Side-chain substitutions in a minibinder against a Prevotella DUF4268 protein

Target, a DUF4268 domain-containing protein from Prevotella: MKIKIKTQSGYASTLENKIFRMANQNELQTWSVMKTSENEDVLVHSEQWRHEGLVKLASNGNEMNCHILCWQNHTKSCNDIIPYLTGRFTEILLKYFEDEIDSFEIID

Starting minibinder: SVREFRELQRRFARAAAERRPEAAGLLRQILRIIASARDPELLRELRGEEPQIEFNLREDSIAAFGPEEGRRLYEEVVRELRAAVS

Co-folded model of the target and the binder:
Amino acid sequence: MKIKIKTQSGYASTLENKIFRMANQNELQTWSVMKTSENEDVLVHSEQWRHEGLVKLASNGNEMNCHILCWQNHTKSCNDIIPYLTGRFTEILLKYFEDEIDSFEIID
Amino acid sequence: SVREFRELQRRFARAAAERRPEAAGLLRQILRIIASARDPELLRELRGEEPQIEFNLREDSIAAFGPEEGRRLYEEVVRELRAAVS
Repeated sequence: MKIKIKTQSGYASTLENKIFRMANQNELQTWSVMKTSENEDVLVHSEQWRHEGLVKLASNGNEMNCHILCWQNHTKSCNDIIPYLTGRFTEILLKYFEDEIDSFEIID
Repeated sequence: SVREFRELQRRFARAAAERRPEAAGLLRQILRIIASARDPELLRELRGEEPQIEFNLREDSIAAFGPEEGRRLYEEVVRELRAAVS
């Protein structure tokens, strides 16, 4: 599951950096930052879901791909984790970043 | 088969988490299955789940072999995975 974002103007990496900055400053509701074993920053949601799934951001030009993934040690079904995180992440995109997004598409 | 592939992934994940010596052999078996994939059902599974499979293999390889050796080994497997699904 992937959310593909086209940014309104400028580089998608600027939006990516803003998202991580706001999550680290507790400005994105219950979203926060964790690291993968490769030491990459990823977004996680709430205390209940932070060890179940994640959102990985990848920016290139004016496009940002948001990959919705399950942690390897998830305890809930990945079929439950993916739709939940997709919906909750879409909510923050619309609430906090609408002016910076031209369009987005949810791709299975 | 998809069943064999899924079982190998699960066994590799466990071996990696417990730092067991068979982890390297399990990863080589995963690589062999991916590199020789001909079964249409397996190819559909690899294509449909490719981002999650890559993430799992990277995480488990780092856990099993450390960041330098793990990265070297999973990059080979990821190249074969991307080739199989392209």

Every structure and outcome here is a model's prediction, with no experimental test behind it.

Trial 1. Q52V changes a glutamine in binder helix 3 that lies against target L69 and C70 and hydrogen-bonds to the C70 backbone. Predicted recognition of the target is far poorer than in the baseline, the best design so far, which here is the starting sequence. The variant cannot be placed reliably on the target. Valine is short and has no polar group, so it probably forfeits both reach and the hydrogen bond.

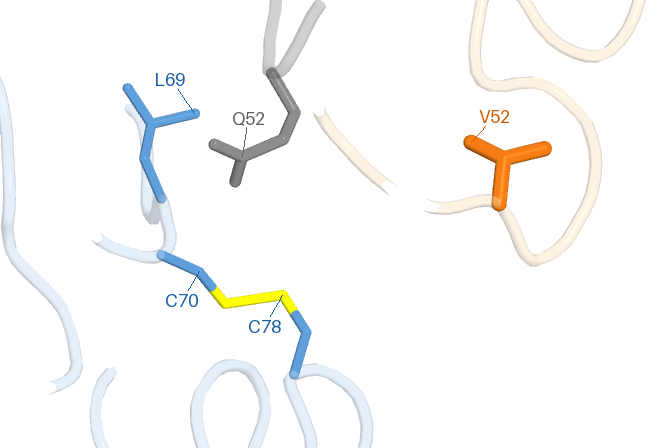
Q52V overlaid on the baseline pose near target L69 and C70, with the old side chain gray, the new one orange and target residues blue. These views use one predicted model apiece and draw its polar contacts as dashes; only those that persist from model to model count as bonds in the text.

Trial 2. E59Q alters a helix 3 glutamate that rests on target S37 and hydrogen-bonds to both its side chain and its backbone. The model flags a possible affinity loss, and the binding position becomes uncertain. Glutamine is about the same size, which suggests that S37 prefers a charged carboxylate, with two accepting oxygens, to a neutral amide.

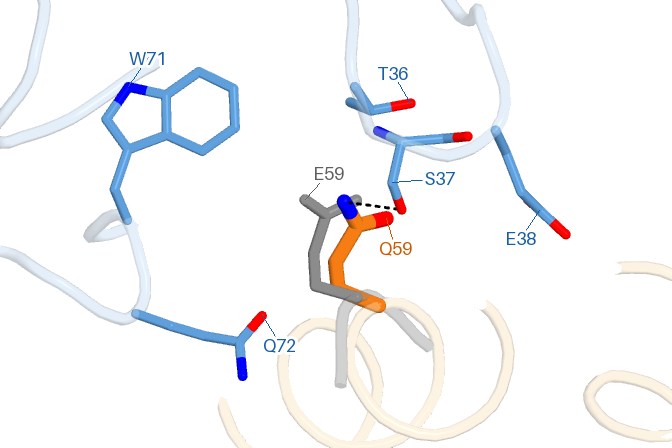
E59Q with target T36, S37, E38 and Q72.

Trial 3. R58L+R71S replaces two binder arginines: R58 in helix 3 sits near the like charge of target K56, and R71 in helix 4 forms a salt bridge with target E38. In terms of predicted binding, this is a large step backward, with no dependable pose. Losing the salt bridge may outweigh any relief from repulsion, although the two effects cannot be separated.

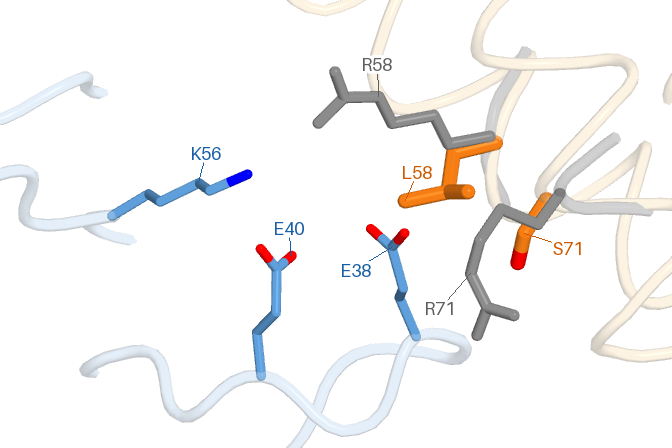
R58L+R71S overlaid on the baseline pose near target E38, E40 and K56.

Trial 4. Q52E+I62V changes the glutamine at target L69 and C70, along with a helix 3 isoleucine that leans on target S37. One would expect this variant to bind much more weakly than the baseline. Its placement is unresolved. Glutamate keeps glutamine's shape but cannot donate a hydrogen bond to a backbone carbonyl, while valine offers less packing surface; either could matter.

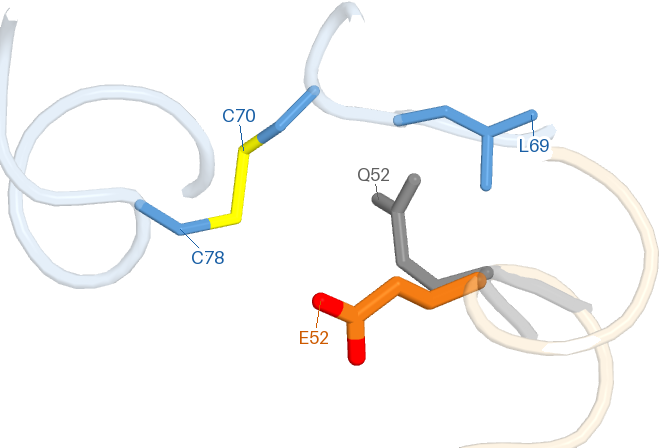
Q52E overlaid on the baseline pose near target L69, C70 and C78.

Trial 5. Q52G+F55Y pairs another change at the C70 contact with one at binder F55, whose ring nestles against target T36, L54, L69 and W71. Predicted affinity is greatly diminished, and no trustworthy complex emerges. Glycine removes the side chain and can loosen a helix, while tyrosine brings a hydroxyl to a mostly nonpolar patch. Both are plausible costs.

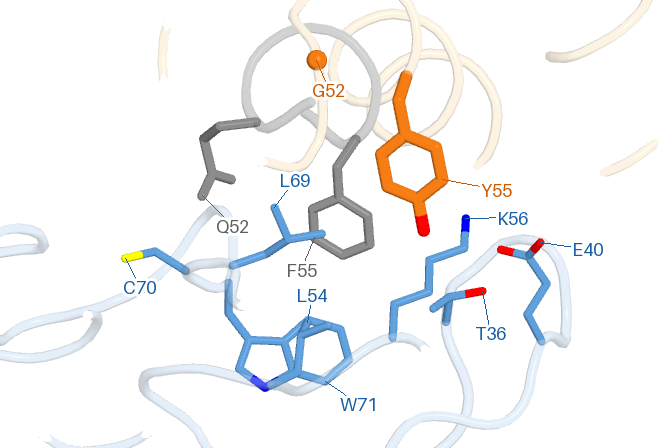
Q52G+F55Y overlaid on the baseline pose near target T36, L54, L69, C70 and W71.

Trial 6. N56Q+R71K involves binder N56, which touches and hydrogen-bonds to target Q72, and the arginine paired with target E38. Modelled recognition is poorer than in the baseline, and the pose is uncertain. Both substitutions preserve chemical class but change reach, hinting that at least one of these polar contacts depends on precise geometry.

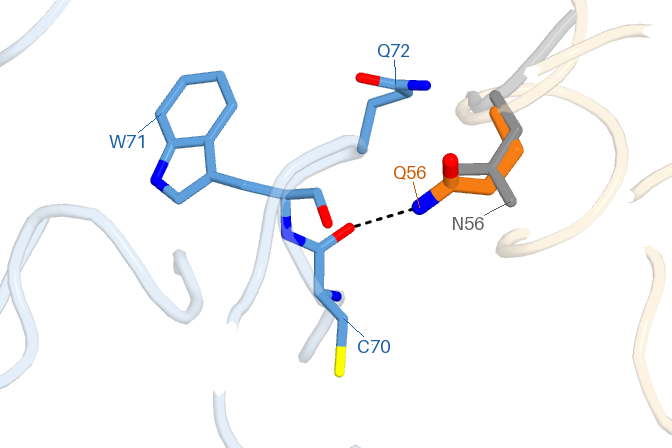
N56Q with target C70, W71 and Q72.

Trial 7. A13L enlarges an alanine in binder helix 1 that only grazes target Q72. The prediction flags a large affinity loss, with no settled binding position. So faint a contact does not explain the result, though leucine may crowd Q72 or the binder's own helices.

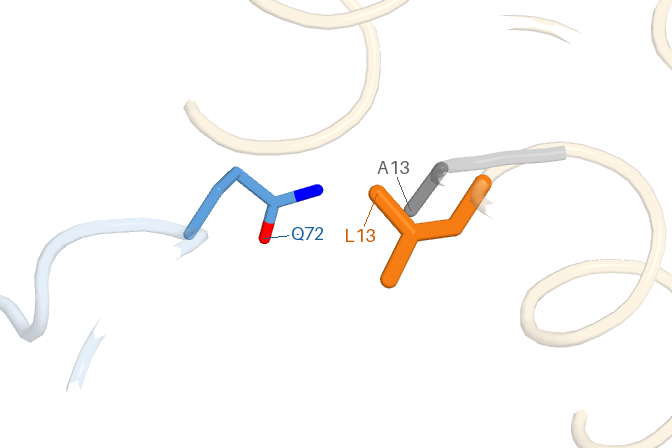
A13L with target Q72.

Trial 8. A13V+Q52V places valine at both the alanine beside target Q72 and the glutamine bonded to target C70. For computed binding, this is a major setback, and the complex is again poorly defined. Q52V alone already carries a large penalty, so little can be learned about valine at position 13.

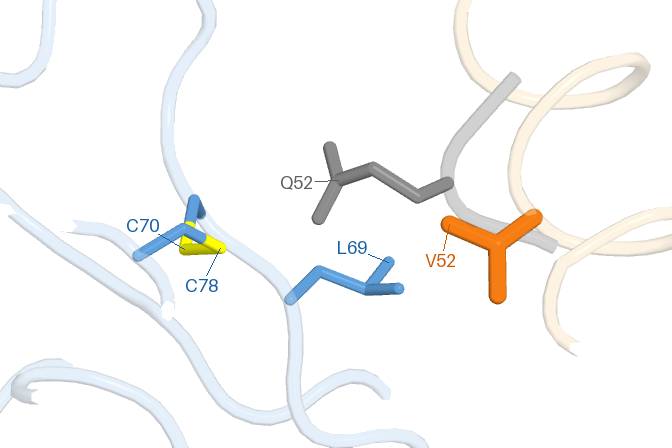
Q52V overlaid on the baseline pose beside target L69, C70 and C78.

Trial 9. Q52I+I62N swaps the character of two binder residues, the polar one at target L69 and C70 and the nonpolar one at target S37. The variant is expected to bind far more weakly, and it finds no reliable pose. Isoleucine cannot supply the side-chain hydrogen bond to C70, and asparagine may cover S37 less well.

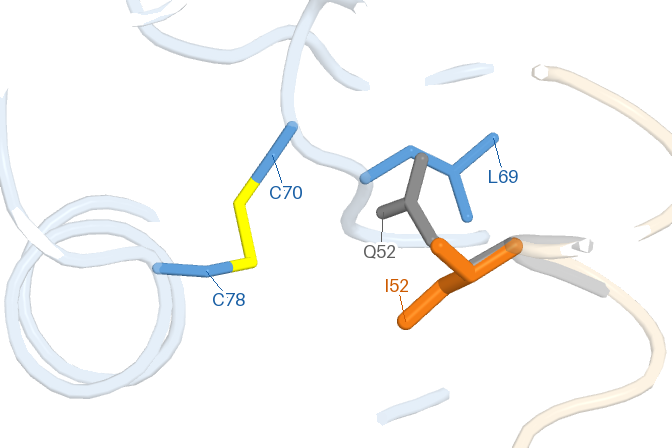
Q52I overlaid on the baseline pose near target L69, C70 and C78.

Trial 10. Q52N+F55L shrinks the two binder residues that share target L69, one also contacting C70 and the other T36, L54 and W71. Predicted affinity falls far below the baseline, leaving the new contacts uncertain. Asparagine keeps the amide but may fall short of C70, and leucine lacks the broad face of an aromatic ring.

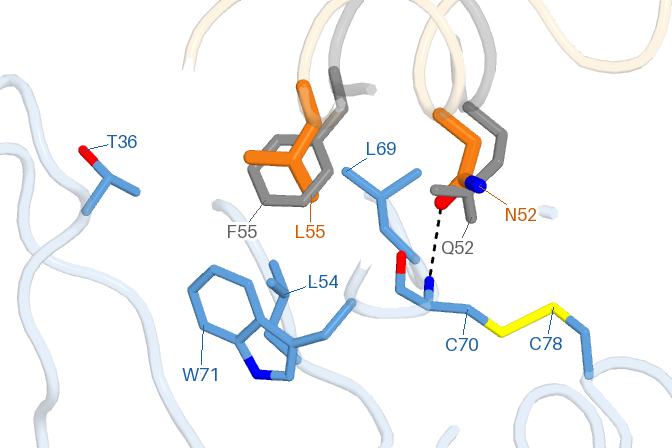
Q52N+F55L with target T36, L54, L69, C70 and W71.

Trial 11. A13G+Y74G removes two binder side chains at the rim: A13 grazes target Q72, and Y74 in helix 4 brushes target E38. Predicted recognition improves, and this variant becomes the baseline. Neither glycine keeps a steady target contact. Binder N56 stops packing on Q72, and binder R58 no longer sits close to target K56. Extra room or reduced repulsion may help, but the contacts give no clear explanation, and neither substitution can be credited alone.

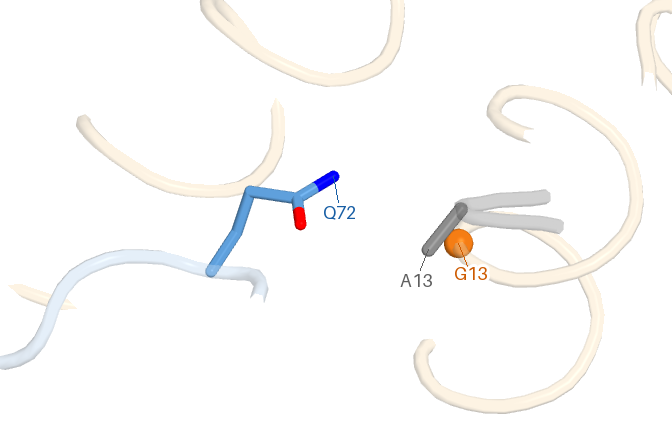
A13G with target Q72.

Trial 12. P51S+D60N changes a helix 3 proline lying against target H67 and an aspartate that now only skims target Q72. The model flags a possible affinity gain, and both substitutions join the baseline. Binder S51 hydrogen-bonds to H67, and N60 packs against Q72. Serine's hydroxyl offers histidine a polar partner that proline cannot, which may contribute, although the gain belongs to the pair.

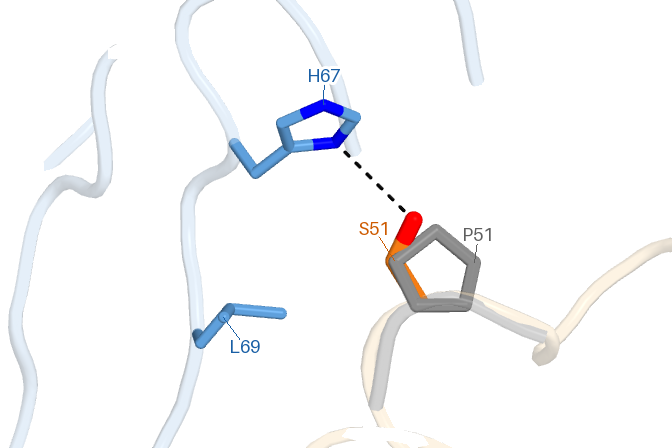
P51S with target H67 and L69.

Trial 13. N56D puts a negative charge on a binder residue that, in the current baseline, touches target Q72 without a hydrogen bond. In terms of predicted binding, it is an improvement and is carried forward. D56 hydrogen-bonds to Q72, and binder F55 now reaches Q72 as well. The carboxylate probably makes a better acceptor for the glutamine amide while preserving asparagine's short reach.

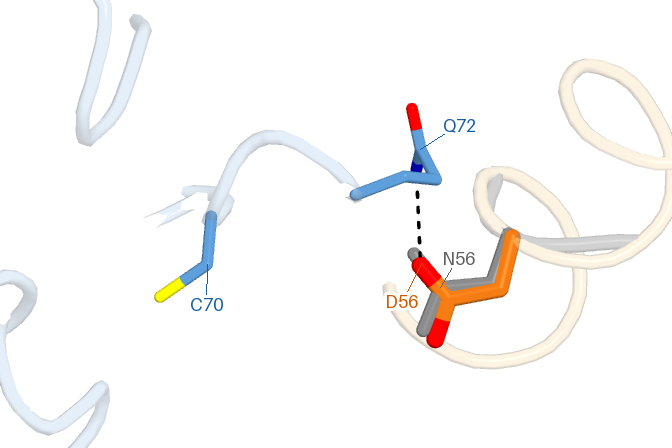
N56D with target C70 and Q72.

Trial 14. Q52M+R71N changes the binder's hydrogen-bond partner for target C70 and its salt-bridge partner for target E38. One would expect much weaker binding than with the baseline. The model offers no firm placement. Methionine has roughly glutamine's length without its amide, and asparagine is short and neutral, so both polar links are probably lost.

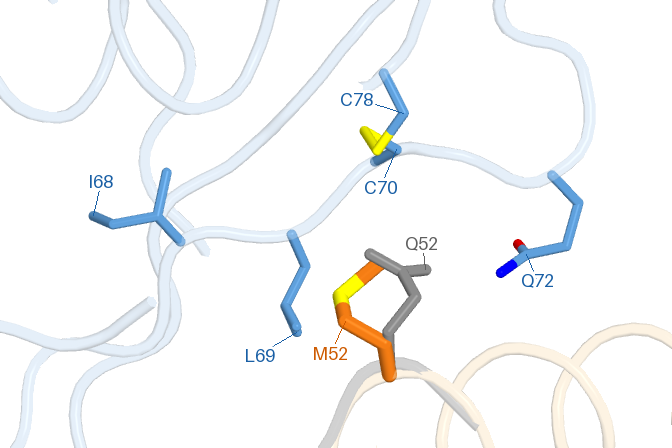
Q52M overlaid on the baseline pose near target L69, C70 and Q72.

Trial 15. R71N alone replaces the binder arginine that bridges to target E38. Computed affinity is sharply diminished. N71 makes only glancing contact with E38. Around target Q72, binder N60 gains a hydrogen bond, D56 trades its own for simple packing, and F55 loses touch. This isolated substitution suggests that position 71 needs length and positive charge, and that its influence extends across the interface.

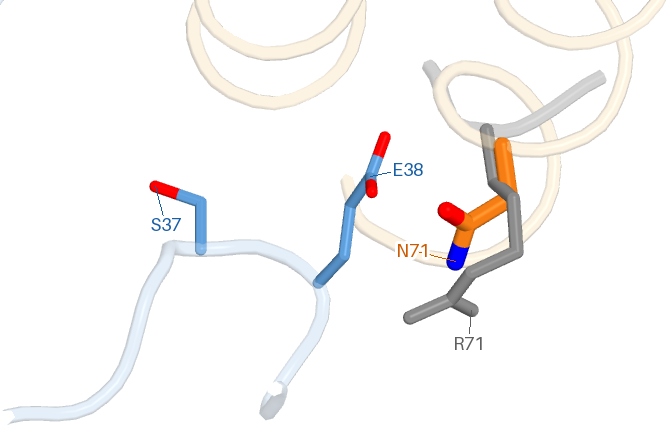
R71N with target S37 and E38.

Trial 16. E59L+I62L changes binder E59, which hydrogen-bonds to target S37 and now also touches Q72, and binder I62, which covers S37 and E38. Predicted recognition is far poorer than in the baseline, with no credible pose. Leucine cannot reproduce the glutamate's hydrogen bonds, a likely cost given E59Q; the effect of reshaping position 62 remains unknown.

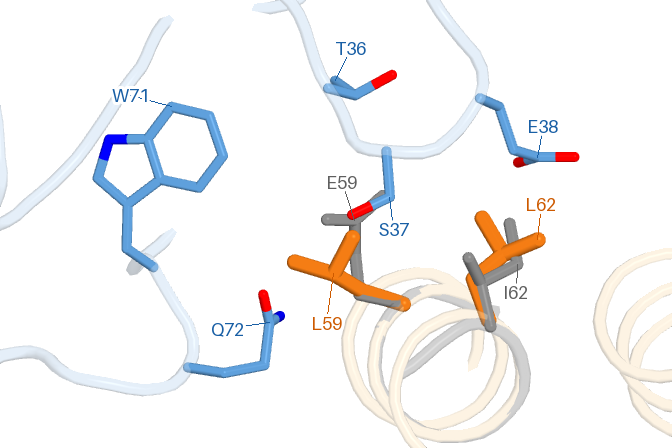
E59L+I62L overlaid on the baseline pose near target S37, E38 and Q72.

Trial 17. Q52I+F55W alters the glutamine bonded to target C70 and the ring that spans target T36, L54, L69, W71 and Q72. The prediction flags a large affinity loss and leaves the complex undefined. Added hydrophobic bulk apparently does not replace the C70 hydrogen bond, and tryptophan may itself be too large.

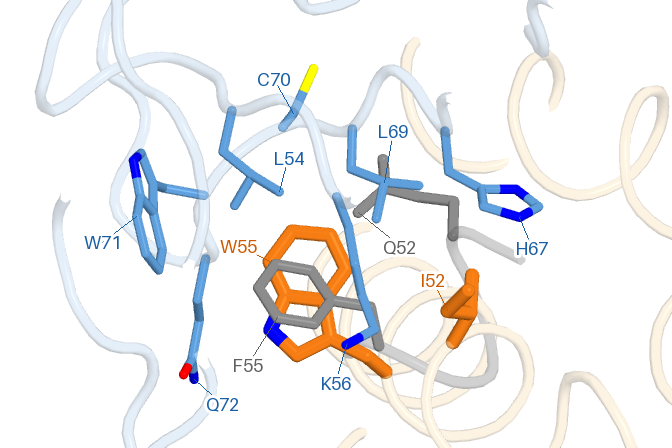
Q52I+F55W with target L54, L69, C70, W71 and Q72.

Trial 18. S51V+F55T changes the serine bonded to target H67 and the phenylalanine on the patch around target L54 and W71. In terms of modelled binding, this is a long step backward, with no convincing placement. Valine has no hydroxyl for H67, threonine probably leaves much of the patch uncovered, and both beta-branched residues tend to suit helices poorly.

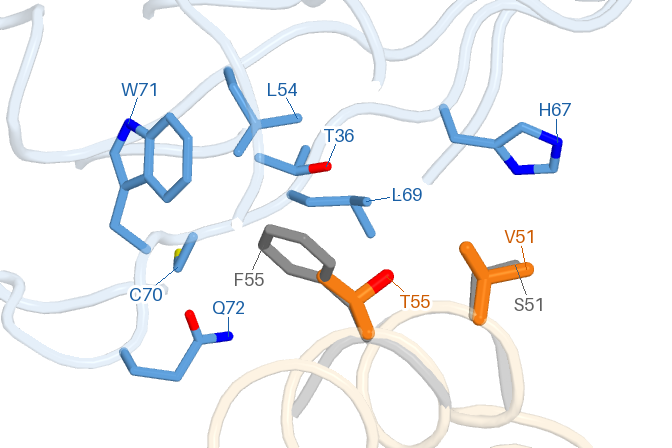
S51V+F55T overlaid on the baseline pose near target L54, H67, L69 and W71.

Trial 19. F55W+E59T enlarges the binder ring near target L54 and W71 and shortens the residue bonded to target S37. The variant is expected to bind far more weakly than the baseline. The pose shifts: W55 retains target T36, L54, L69 and W71 but exchanges Q72 for K56, while T59 touches only Q72. Binder I62 leaves S37, and binder R58 loses a salt bridge it makes with target E38 in the baseline. The larger ring, the shorter side chain or both seem to dislodge the binder from the S37–E38 loop.

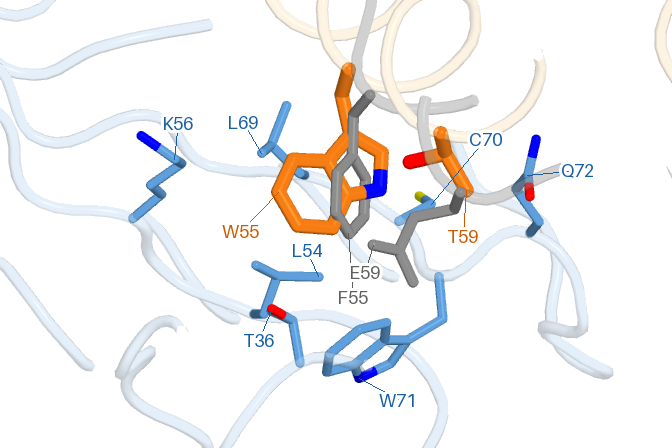
F55W+E59T with target T36, L54, K56, L69, W71 and Q72.

The best design overall comes from trial 13 and carries A13G+P51S+N56D+D60N+Y74G. Its interface is modelled with confidence, and it is predicted to bind far better than the starting design.

Final minibinder: SVREFRELQRRFGRAAAERRPEAAGLLRQILRIIASARDPELLRELRGEESQIEFDLRENSIAAFGPEEGRRLGEEVVRELRAAVS

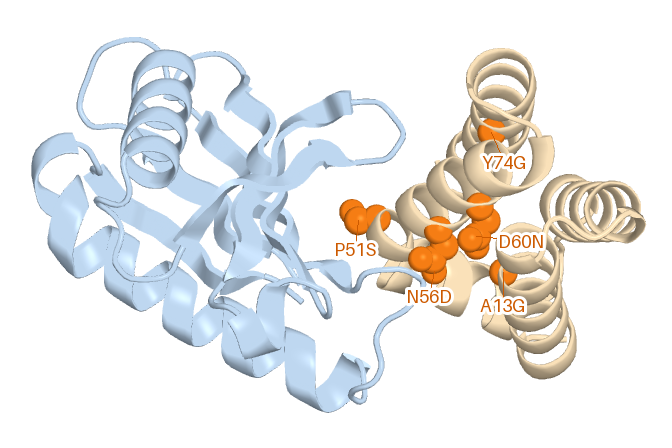
The final complex, with the target pale blue, the binder pale orange and the side chains that differ from the start as orange spheres.

The predictions favor a binder whose helix 3 sets one aromatic ring among closely fitted polar contacts. Binder F55 covers target T36, L54, L69, W71 and Q72, and Q52 supplies a long amide for the target C70 backbone. Every variant altering either fares far worse, though only Q52V isolates a single change. At the target's S37–E38 loop, the preferred arrangement is a glutamate at binder position 59 for hydrogen bonds, isoleucine at 62 for packing, and arginines at 58 and 71 for salt bridges, with direct evidence for 59 and 71.

Target Q72 appears to prefer a short acid at binder position 56. Serine at 51, bonded to target H67, is favored together with asparagine at 60, as are the paired glycines at 13 and 74. The predictions argue against bulk at 13, against neutralizing 59 or 71, and against trading the interface's hydrogen-bonding side chains for hydrophobic ones.